Interviewer: The target is a diguanylate cyclase from Hafnia alvei: MIALDCDKLKTINDTLGHHMGDKAITLLGDAIQTSIRKSDYGIRLGGDEFCIILIDCDVERAFITIDLIKQKLKVIDTDAIVNFSYGCYQMKSGDTLSDA

The starting nanobody, numbered sequentially along its chain, is: QVQLVESGGGSVQAGGSLRLSCAASGNYGSLWAMGWFRQGPGKEREGVASIVPIDGRTYYTDSVKGRFTISQDNAKNTIYLQMNSLKPEDTAMYFCAGTSLFGRGYLEPEEYAYWGRGTQVTVSS

Predicted starting complex, target first:
């Protein structure tokens, strides 16, 4: 599981306007969507928070997915406004039953 | 928890117009996409139109392109479906739906978790 959070969204909103904050959230969501497989799940938790559930993956493949997200953002975030924080958690059998 | 309430259904003659509304309440900020789906007699539920509210992106099934328009009023947490040039084939129960998933299929019913009760649209020839 990867938990993601869009960094400094309030600063973007306050400095560049809510339109740019909405754009930052959209760009992160799009980068996630194009970086995960059909079997994986991308979930918006609320506001600027996201979750990725990688099926049949270990933590090392989670880091590959994060690197893909960063590479996608380099292409689509032309104003370089998107930064994110993340945490990677290896899920065990049974840990994810409530998430399905 | 998100609640969805549709309105605006009814009966019209072929060539006529209707506008559907779907008001969302509850945890609206967790939604990524909203859409309209329909189910005709003896048919499976199919996607009609969807929108990603944060940036206004829209998607349409081919049979409604140029005739139907999905739109939003974010101040009211509401989406709309303007249906023009209606055909008898458009007769169905229309459902509003929402999802927190980054859908690979924004018109795929299995990607949506929240559903309204539906509103009937009947188009007579």
């Amino acid at each position: 599981m990867i938990a993601l959070d869009c960094d400094k969204l309030k600063t973007i909103n306050d400095t560049l306007g809510h339109h740019m904050g909405d754009k930052a959230i959209t760009l992160l969501g799009d980068a996630i969507q194009t970086s995960i497989r059909k079997s994986d799940y991308g979930i918006r938790l609320g506001g600027d928070e996201f979750c990725i559930i990688l099926i049949d993956c270990d933590v090392e493949r989670a880091f590959i997915t994060i690197d893909l997200i960063k590479q996608k953002l380099k292409v689509i975030d032309t104003d370089a406004i998107v930064n994110f924080s993340y945490g990677c958690y290896q899920m065990k059998s049974g840990d994810t039953l409530s998430d399905a | 928890q998100v609640q969805l309430v549709e309105s605006g259904g009814g009966s019209v003659q072929a060539g006529g117009s209707l506008r559907l509304s779907c008001a969302a309440s509850g945890n609206y900020g967790s939604l990524w996409a909203m859409g309209w789906f329909r189910q005709g007699p003896g048919k499976e539920r199919e996607g009609v139109a969807s929108i990603v509210p944060i940036d206004g992106r829209t998607y349409y099934t081919d049979s409604v392109k140029g005739r139907f328009t999905i739109s939003q009023d974010n101040a009211k947490n509401t989406i709309y479906l303007q249906m023009n040039s209606l055909k008898p084939e458009d007769t169905a129960m229309y459902f509003c739906a929402g999802t927190s998933l980054f859908g690979r299929g924004y018109l795929e019913p299995e990607e949506y978790a929240y559903w309204g009760r539906g509103t009937q649209v009947t188009v007579s020839s």

Designer: All structures and changes in binding here are predictions, not measurements.

Interviewer: How does a candidate with phenylalanine in place of the binder's Trp32 stack up against the start?

Designer: Behind it in predicted binding. Trp32, in CDR1, lightly touches target residues including Thr26, Gly29 and Phe50. The smaller ring gives no reliable pose, so the reason is unclear.

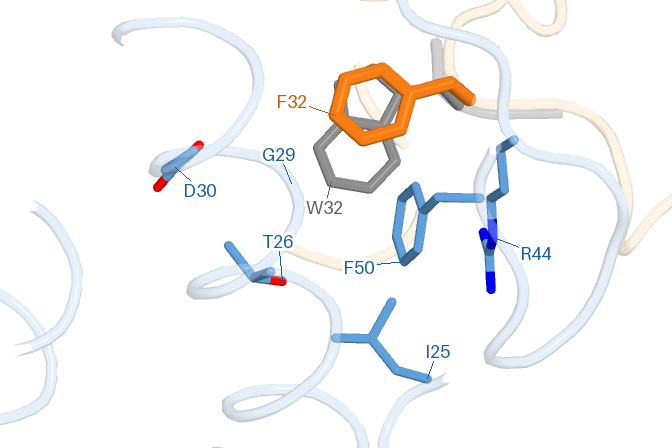
Phenylalanine in place of Trp32 near target Thr26, Gly29 and Phe50, with old side chains gray, new ones orange and target residues blue. Dashes in these pictures mark polar contacts in a single prediction; some don't hold up in repeat predictions, and the text doesn't count them.

Interviewer: Which way does tyrosine in place of Phe102 shift affinity?

Designer: Downward, by prediction. This CDR3 phenylalanine sits between the target's helix and strands, against Gly29, Ile32, Gln33, Gly42, Ile43 and Phe50. Tyrosine yields no dependable pose; its hydroxyl may not suit that largely nonpolar pocket.

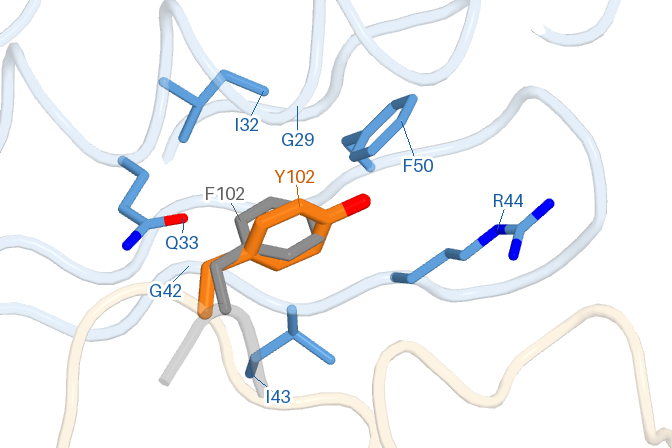
Tyrosine in place of Phe102, with target Ile32 and Phe50.

Interviewer: Do phenylalanine in place of Asp55 and leucine in place of Tyr106 weaken or strengthen the grip?

Designer: They weaken the predicted grip. Asp55 in CDR2 only grazes target Thr26, and Tyr106 in CDR3 grazes target Gln33. The candidate's placement is uncertain, and those faint contacts don't explain the loss.

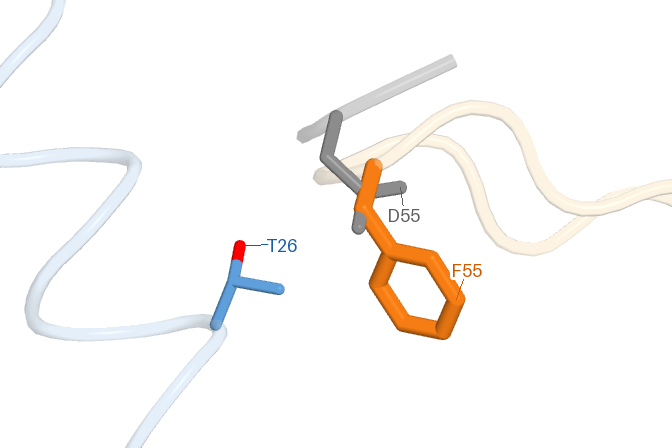
Phenylalanine in place of Asp55, with target Thr26.

Interviewer: Would serine in place of the binder's Gly29, arginine in place of Val52 and glutamine in place of Ile54 be a gain or a loss?

Designer: A predicted gain, and all three carry forward. In CDR1, Ser29 turns glycine's faint contacts into hydrogen bonds with target Arg44 and Gly47. In CDR2, Arg52 forms a salt bridge with target Asp30, where valine had no steady contact. Gln54 keeps isoleucine's packing on target Ile25 and adds hydrogen bonds to Asp22 and Arg44. Each finds polar partners, but their contributions can't be separated.

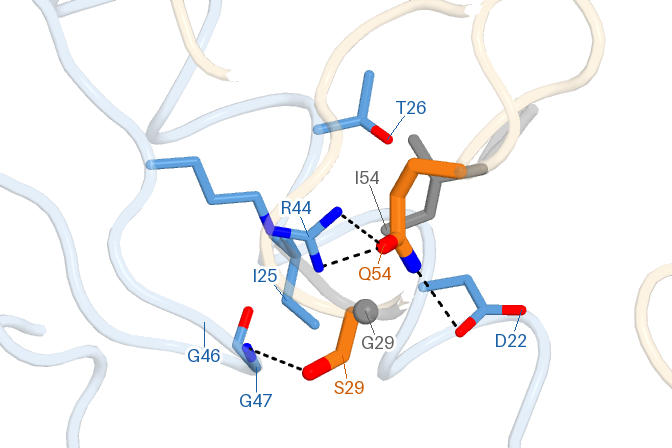
Glutamine in place of Ile54 and serine in place of Gly29, with target Asp22, Arg44 and Gly47.

Interviewer: What are tyrosine in place of Ser29 and aspartate in place of Phe102 likely to do to binding?

Designer: Diminish it greatly, the predictions say, and no convincing pose emerges. Tyrosine may crowd the target's Gly47 loop where serine bonded, while aspartate would bury a charge in the nonpolar pocket. Either could be responsible.

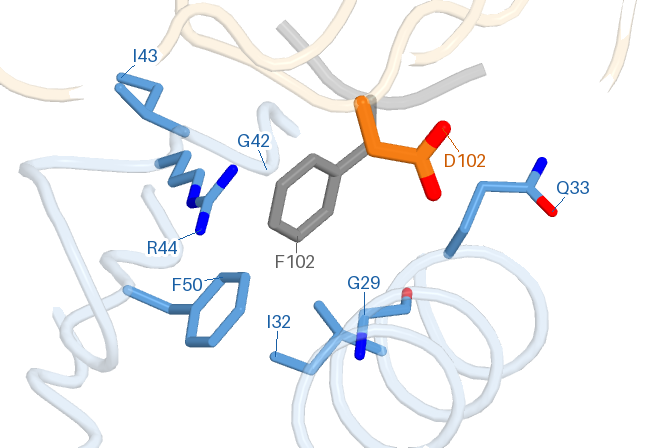
Aspartate in place of Phe102, laid onto the earlier design's pose, with target Ile32 and Phe50.

Interviewer: Does the nanobody bind better with arginine in place of Ser100?

Designer: No, about the same in prediction, so serine stays. Both make a backbone-to-backbone hydrogen bond from CDR3 to target Arg44. Arginine adds packing on target Ile43, and binder Tyr106 bonds to target Gln33, but binder Ser29 and Arg104 each lose a contact. The changes may cancel.

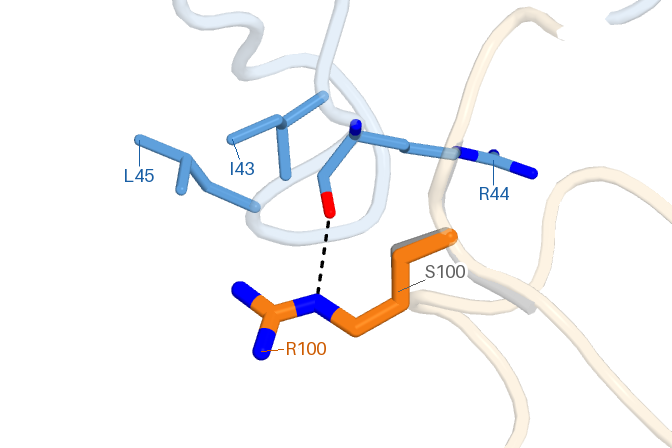
Arginine in place of Ser100, with target Ile43 and Arg44.

Interviewer: How do lysine in place of Arg52, phenylalanine in place of Asp55 and arginine in place of Leu101 compare with the best design so far?

Designer: Behind it in predicted binding, without a trustworthy pose. Arg52 paired with target Asp30, Asp55 rested on Thr26, and Leu101 skimmed the strand around Gly42. Lysine keeps the charge but may fit the salt bridge less well, though no mutation is isolated.

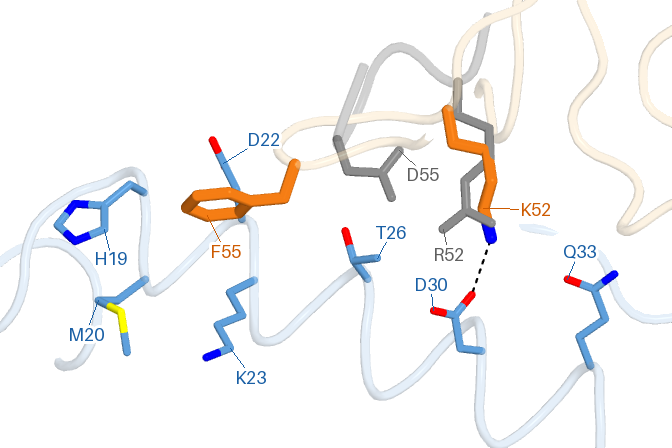
Phenylalanine in place of Asp55 and lysine in place of Arg52, with target Thr26 and Asp30.

Interviewer: Where does affinity go with tyrosine in place of Asn27, tyrosine in place of Ser29 and serine in place of Arg57?

Designer: Sharply downward, by prediction, with no settled pose. Asn27 only brushed target Leu45, and Arg57 brushed Asp30. Ser29 had the firmest contacts, at target Arg44 and Gly47, which makes its replacement a suspect again.

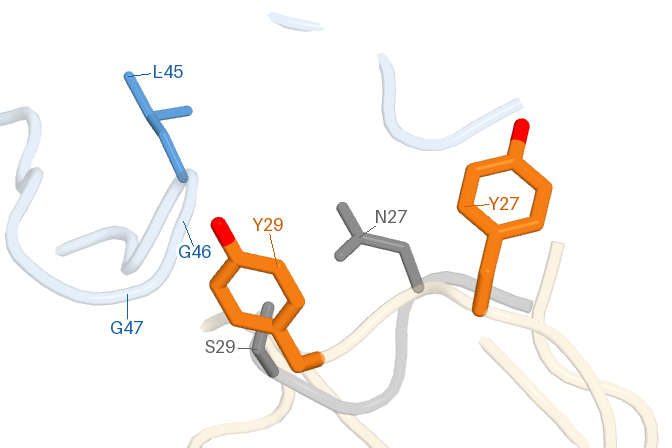
Tyrosines in place of Ser29 and Asn27, with target Leu45, Gly46 and Gly47.

Interviewer: Does leucine in place of Phe102 weaken or strengthen the grip?

Designer: It greatly strengthens the predicted grip, and leucine carries forward. It keeps the packing on target Gly29, Ile32, Gln33, Gly42 and Phe50 and the backbone bond to Gly42, while leaving Ile43 and Arg44. Binder Arg104 shifts from target Lys38, Asp40 and Tyr41 to Gln33. A compact, branched side chain may fit this pocket more comfortably than a ring.

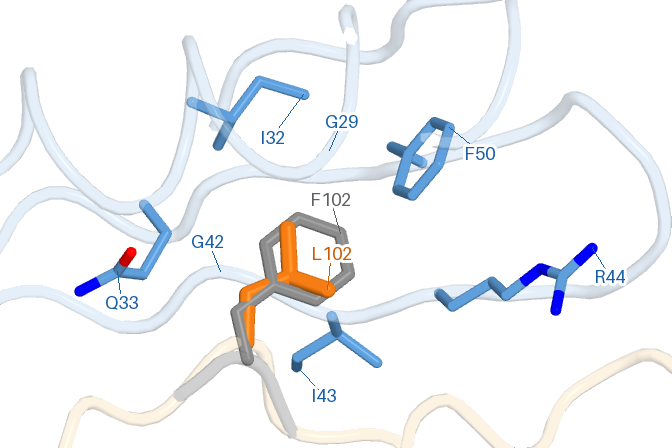
Leucine in place of Phe102, with target Ile32, Gly42 and Phe50.

Interviewer: Would tyrosine in place of Ser100 and tyrosine in place of Gly103 be a gain or a loss?

Designer: A predicted loss. Tyr100 keeps the backbone bond to target Arg44 and adds packing on Ile43. Where glycine barely reached target Gln33, Tyr103 bonds to Gln33 and Asp40 and lies against Tyr41. However, Leu102 loses contact with target Gly29, so the rings may unseat it.

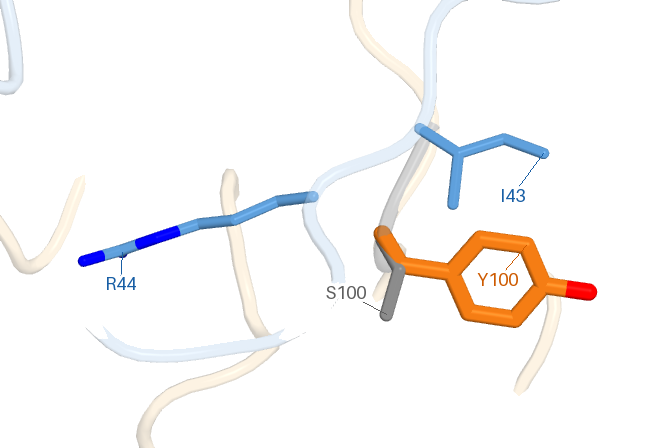
Tyrosine in place of Ser100, with target Ile43 and Arg44.

Interviewer: What is arginine in place of Gln54 likely to do to binding?

Designer: Diminish it greatly, by prediction. Glutamine bonded to both target Asp22 and Arg44 and packed on Ile25. Arginine gains a salt bridge to Asp22 but brings positive charge close to Arg44, and binder Ser29 loses a backbone bond to target Gly47. A neutral amide seems better suited between opposite charges.

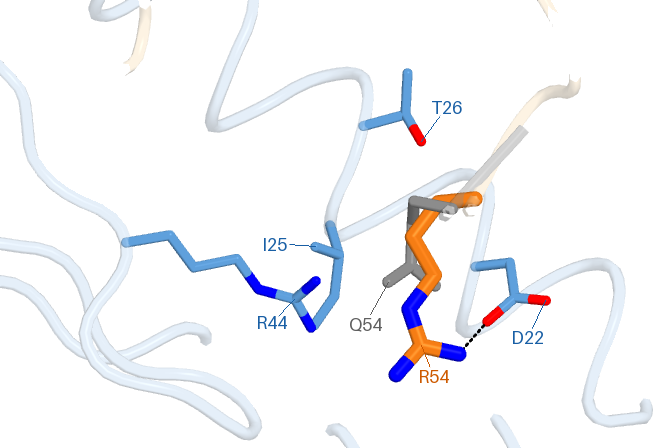
Arginine in place of Gln54, with target Asp22 and Arg44.

Interviewer: Is binding better with tyrosine in place of Ser30, aspartate in place of Ser100 and isoleucine in place of Leu101?

Designer: No, it is predicted to be far worse. Tyr30 presses on target Gly46, which serine only grazed. Asp100 keeps the Arg44 backbone bond and adds packing on Ile43, while position 101 stays peripheral. Binder Asn27, Ser29 and Leu31 each lose a hydrogen bond, suggesting that CDR1 is disturbed.

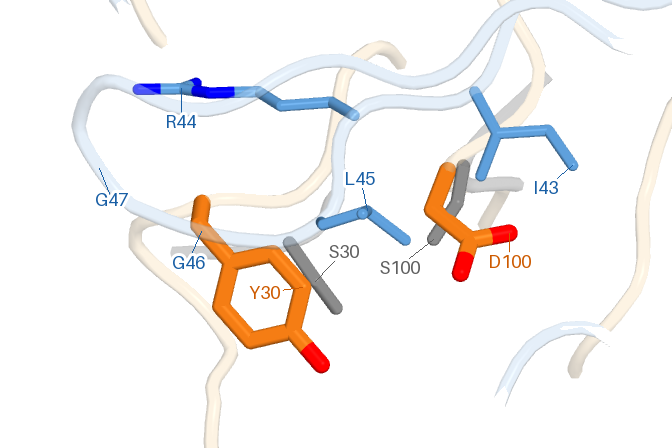
Aspartate in place of Ser100 and tyrosine in place of Ser30, with target Arg44 and Gly46.

Interviewer: How do asparagine in place of Ser29 and tryptophan in place of Leu102 stack up?

Designer: Far behind the best design so far in predicted binding, with no credible pose. Both enlarge well-connected residues, so crowding at the target's Gly47 loop, in the Phe50 pocket, or at both is plausible.

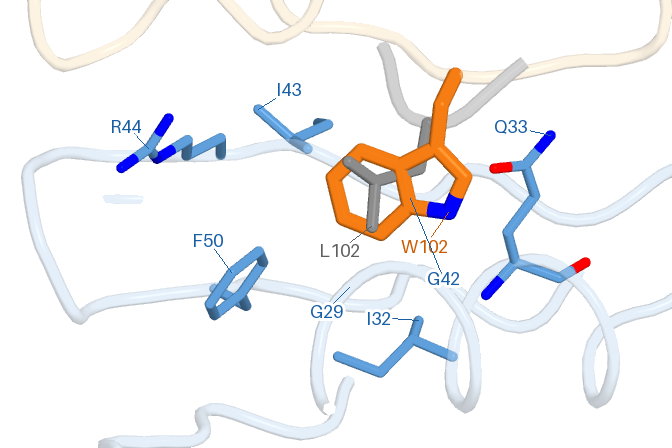
Tryptophan in place of Leu102, with target Ile32 and Phe50.

Interviewer: Which way does valine in place of Trp32 move affinity?

Designer: Steeply downward, by prediction. Tryptophan now packs against target Gly29 and Phe50, whereas valine rests on Arg44 instead. Binder Ser29 and Leu31 also lose backbone bonds. With phenylalanine also faring worse, the large indole seems to support CDR1's position.

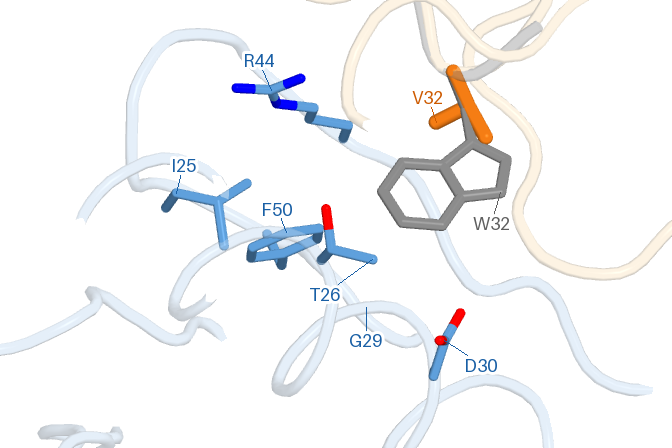
Valine in place of Trp32, with target Gly29, Arg44 and Phe50.

Interviewer: Do arginine in place of Ser29, phenylalanine in place of Leu102 and histidine in place of Gly103 weaken or strengthen the grip?

Designer: They greatly weaken the predicted grip. Arg29 keeps the bond to target Arg44 but loses both to Gly47. Phe102 occupies the pocket, His103 makes only glancing contact, and binder Arg104 leaves target Gln33. Undoing the favorable leucine mutation probably explains part of the loss.

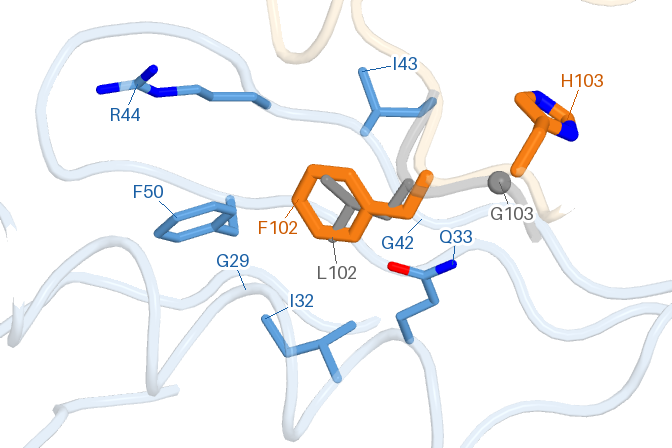
Phenylalanine in place of Leu102 and histidine in place of Gly103, with target Gln33 and Phe50.

Interviewer: Would tyrosine in place of Asp55 be a gain or a loss?

Designer: A predicted loss. Tyrosine keeps the packing on target Thr26 and adds Lys23. Other contacts rearrange, with binder Gln54 losing its bond to target Asp22 and binder Asn27 its bond to Leu45. Those losses may outweigh the additions.

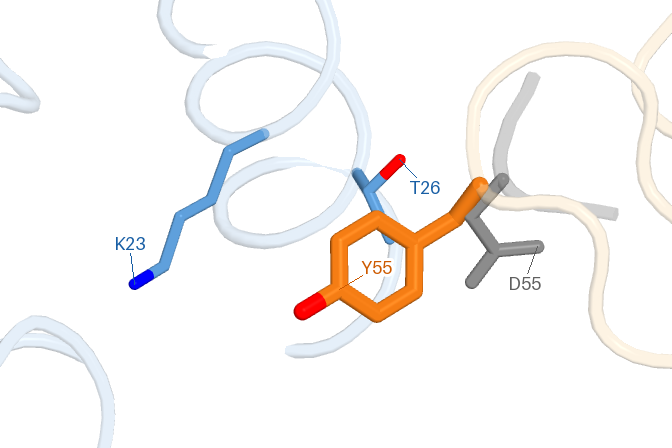
Tyrosine in place of Asp55, with target Lys23 and Thr26.

Interviewer: What is alanine in place of Ser100 likely to do to binding?

Designer: Essentially nothing, by prediction, so serine stays. The backbone bond to target Arg44 survives, suggesting that serine's hydroxyl is dispensable.

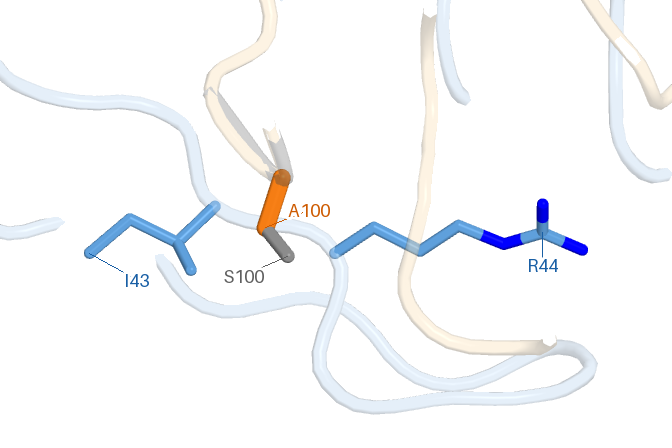
Alanine in place of Ser100, with target Ile43 and Arg44.

Interviewer: Does it bind better with glutamine in place of Ser100 and isoleucine in place of Gly103?

Designer: Yes, better in prediction, and both are kept. Gln100 retains the backbone bond and adds another hydrogen bond to target Arg44's backbone. Ile103, like glycine, only grazes target Gln33, while binder Gln54 gains packing on target Thr26. Neither mutation can be credited alone.

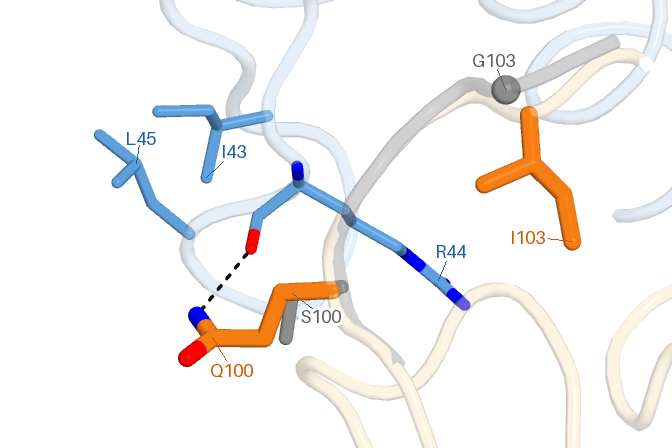
Glutamine in place of Ser100 and isoleucine in place of Gly103, with target Ile43, Arg44 and Leu45.

Interviewer: Which design comes out best overall?

Designer: That last candidate, predicted to bind far better than the start, with moderate confidence in its interface: QVQLVESGGGSVQAGGSLRLSCAASGNYSSLWAMGWFRQGPGKEREGVASIRPQDGRTYYTDSVKGRFTISQDNAKNTIYLQMNSLKPEDTAMYFCAGTQLLIRGYLEPEEYAYWGRGTQVTVSS

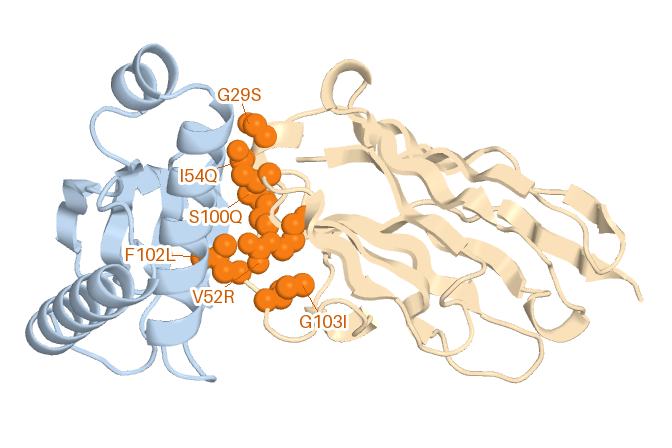
The final complex, with the target pale blue, the binder pale orange and side chains differing from the start as orange spheres.

Interviewer: What does this target want from a binder?

Designer: The predictions favor a compact nonpolar leucine at binder position 102, in the pocket by target Ile32 and Phe50, with tryptophan at 32 against the same Phe50. They favor small Ser29 at the target's Gly47 loop, Arg52 opposite target Asp30, and neutral Gln54 between target Asp22 and Arg44. Binder positions 31 and 100 hold target Arg44 through their backbones, and 100 tolerates varied side chains, with Gln100 plus Ile103 doing best.

They disfavor rings at 102 and 55, smaller residues at 32 and positive charge at 54. Larger residues at 29 look risky, though they appear only alongside other mutations. Added contacts tend not to help when existing hydrogen bonds are lost.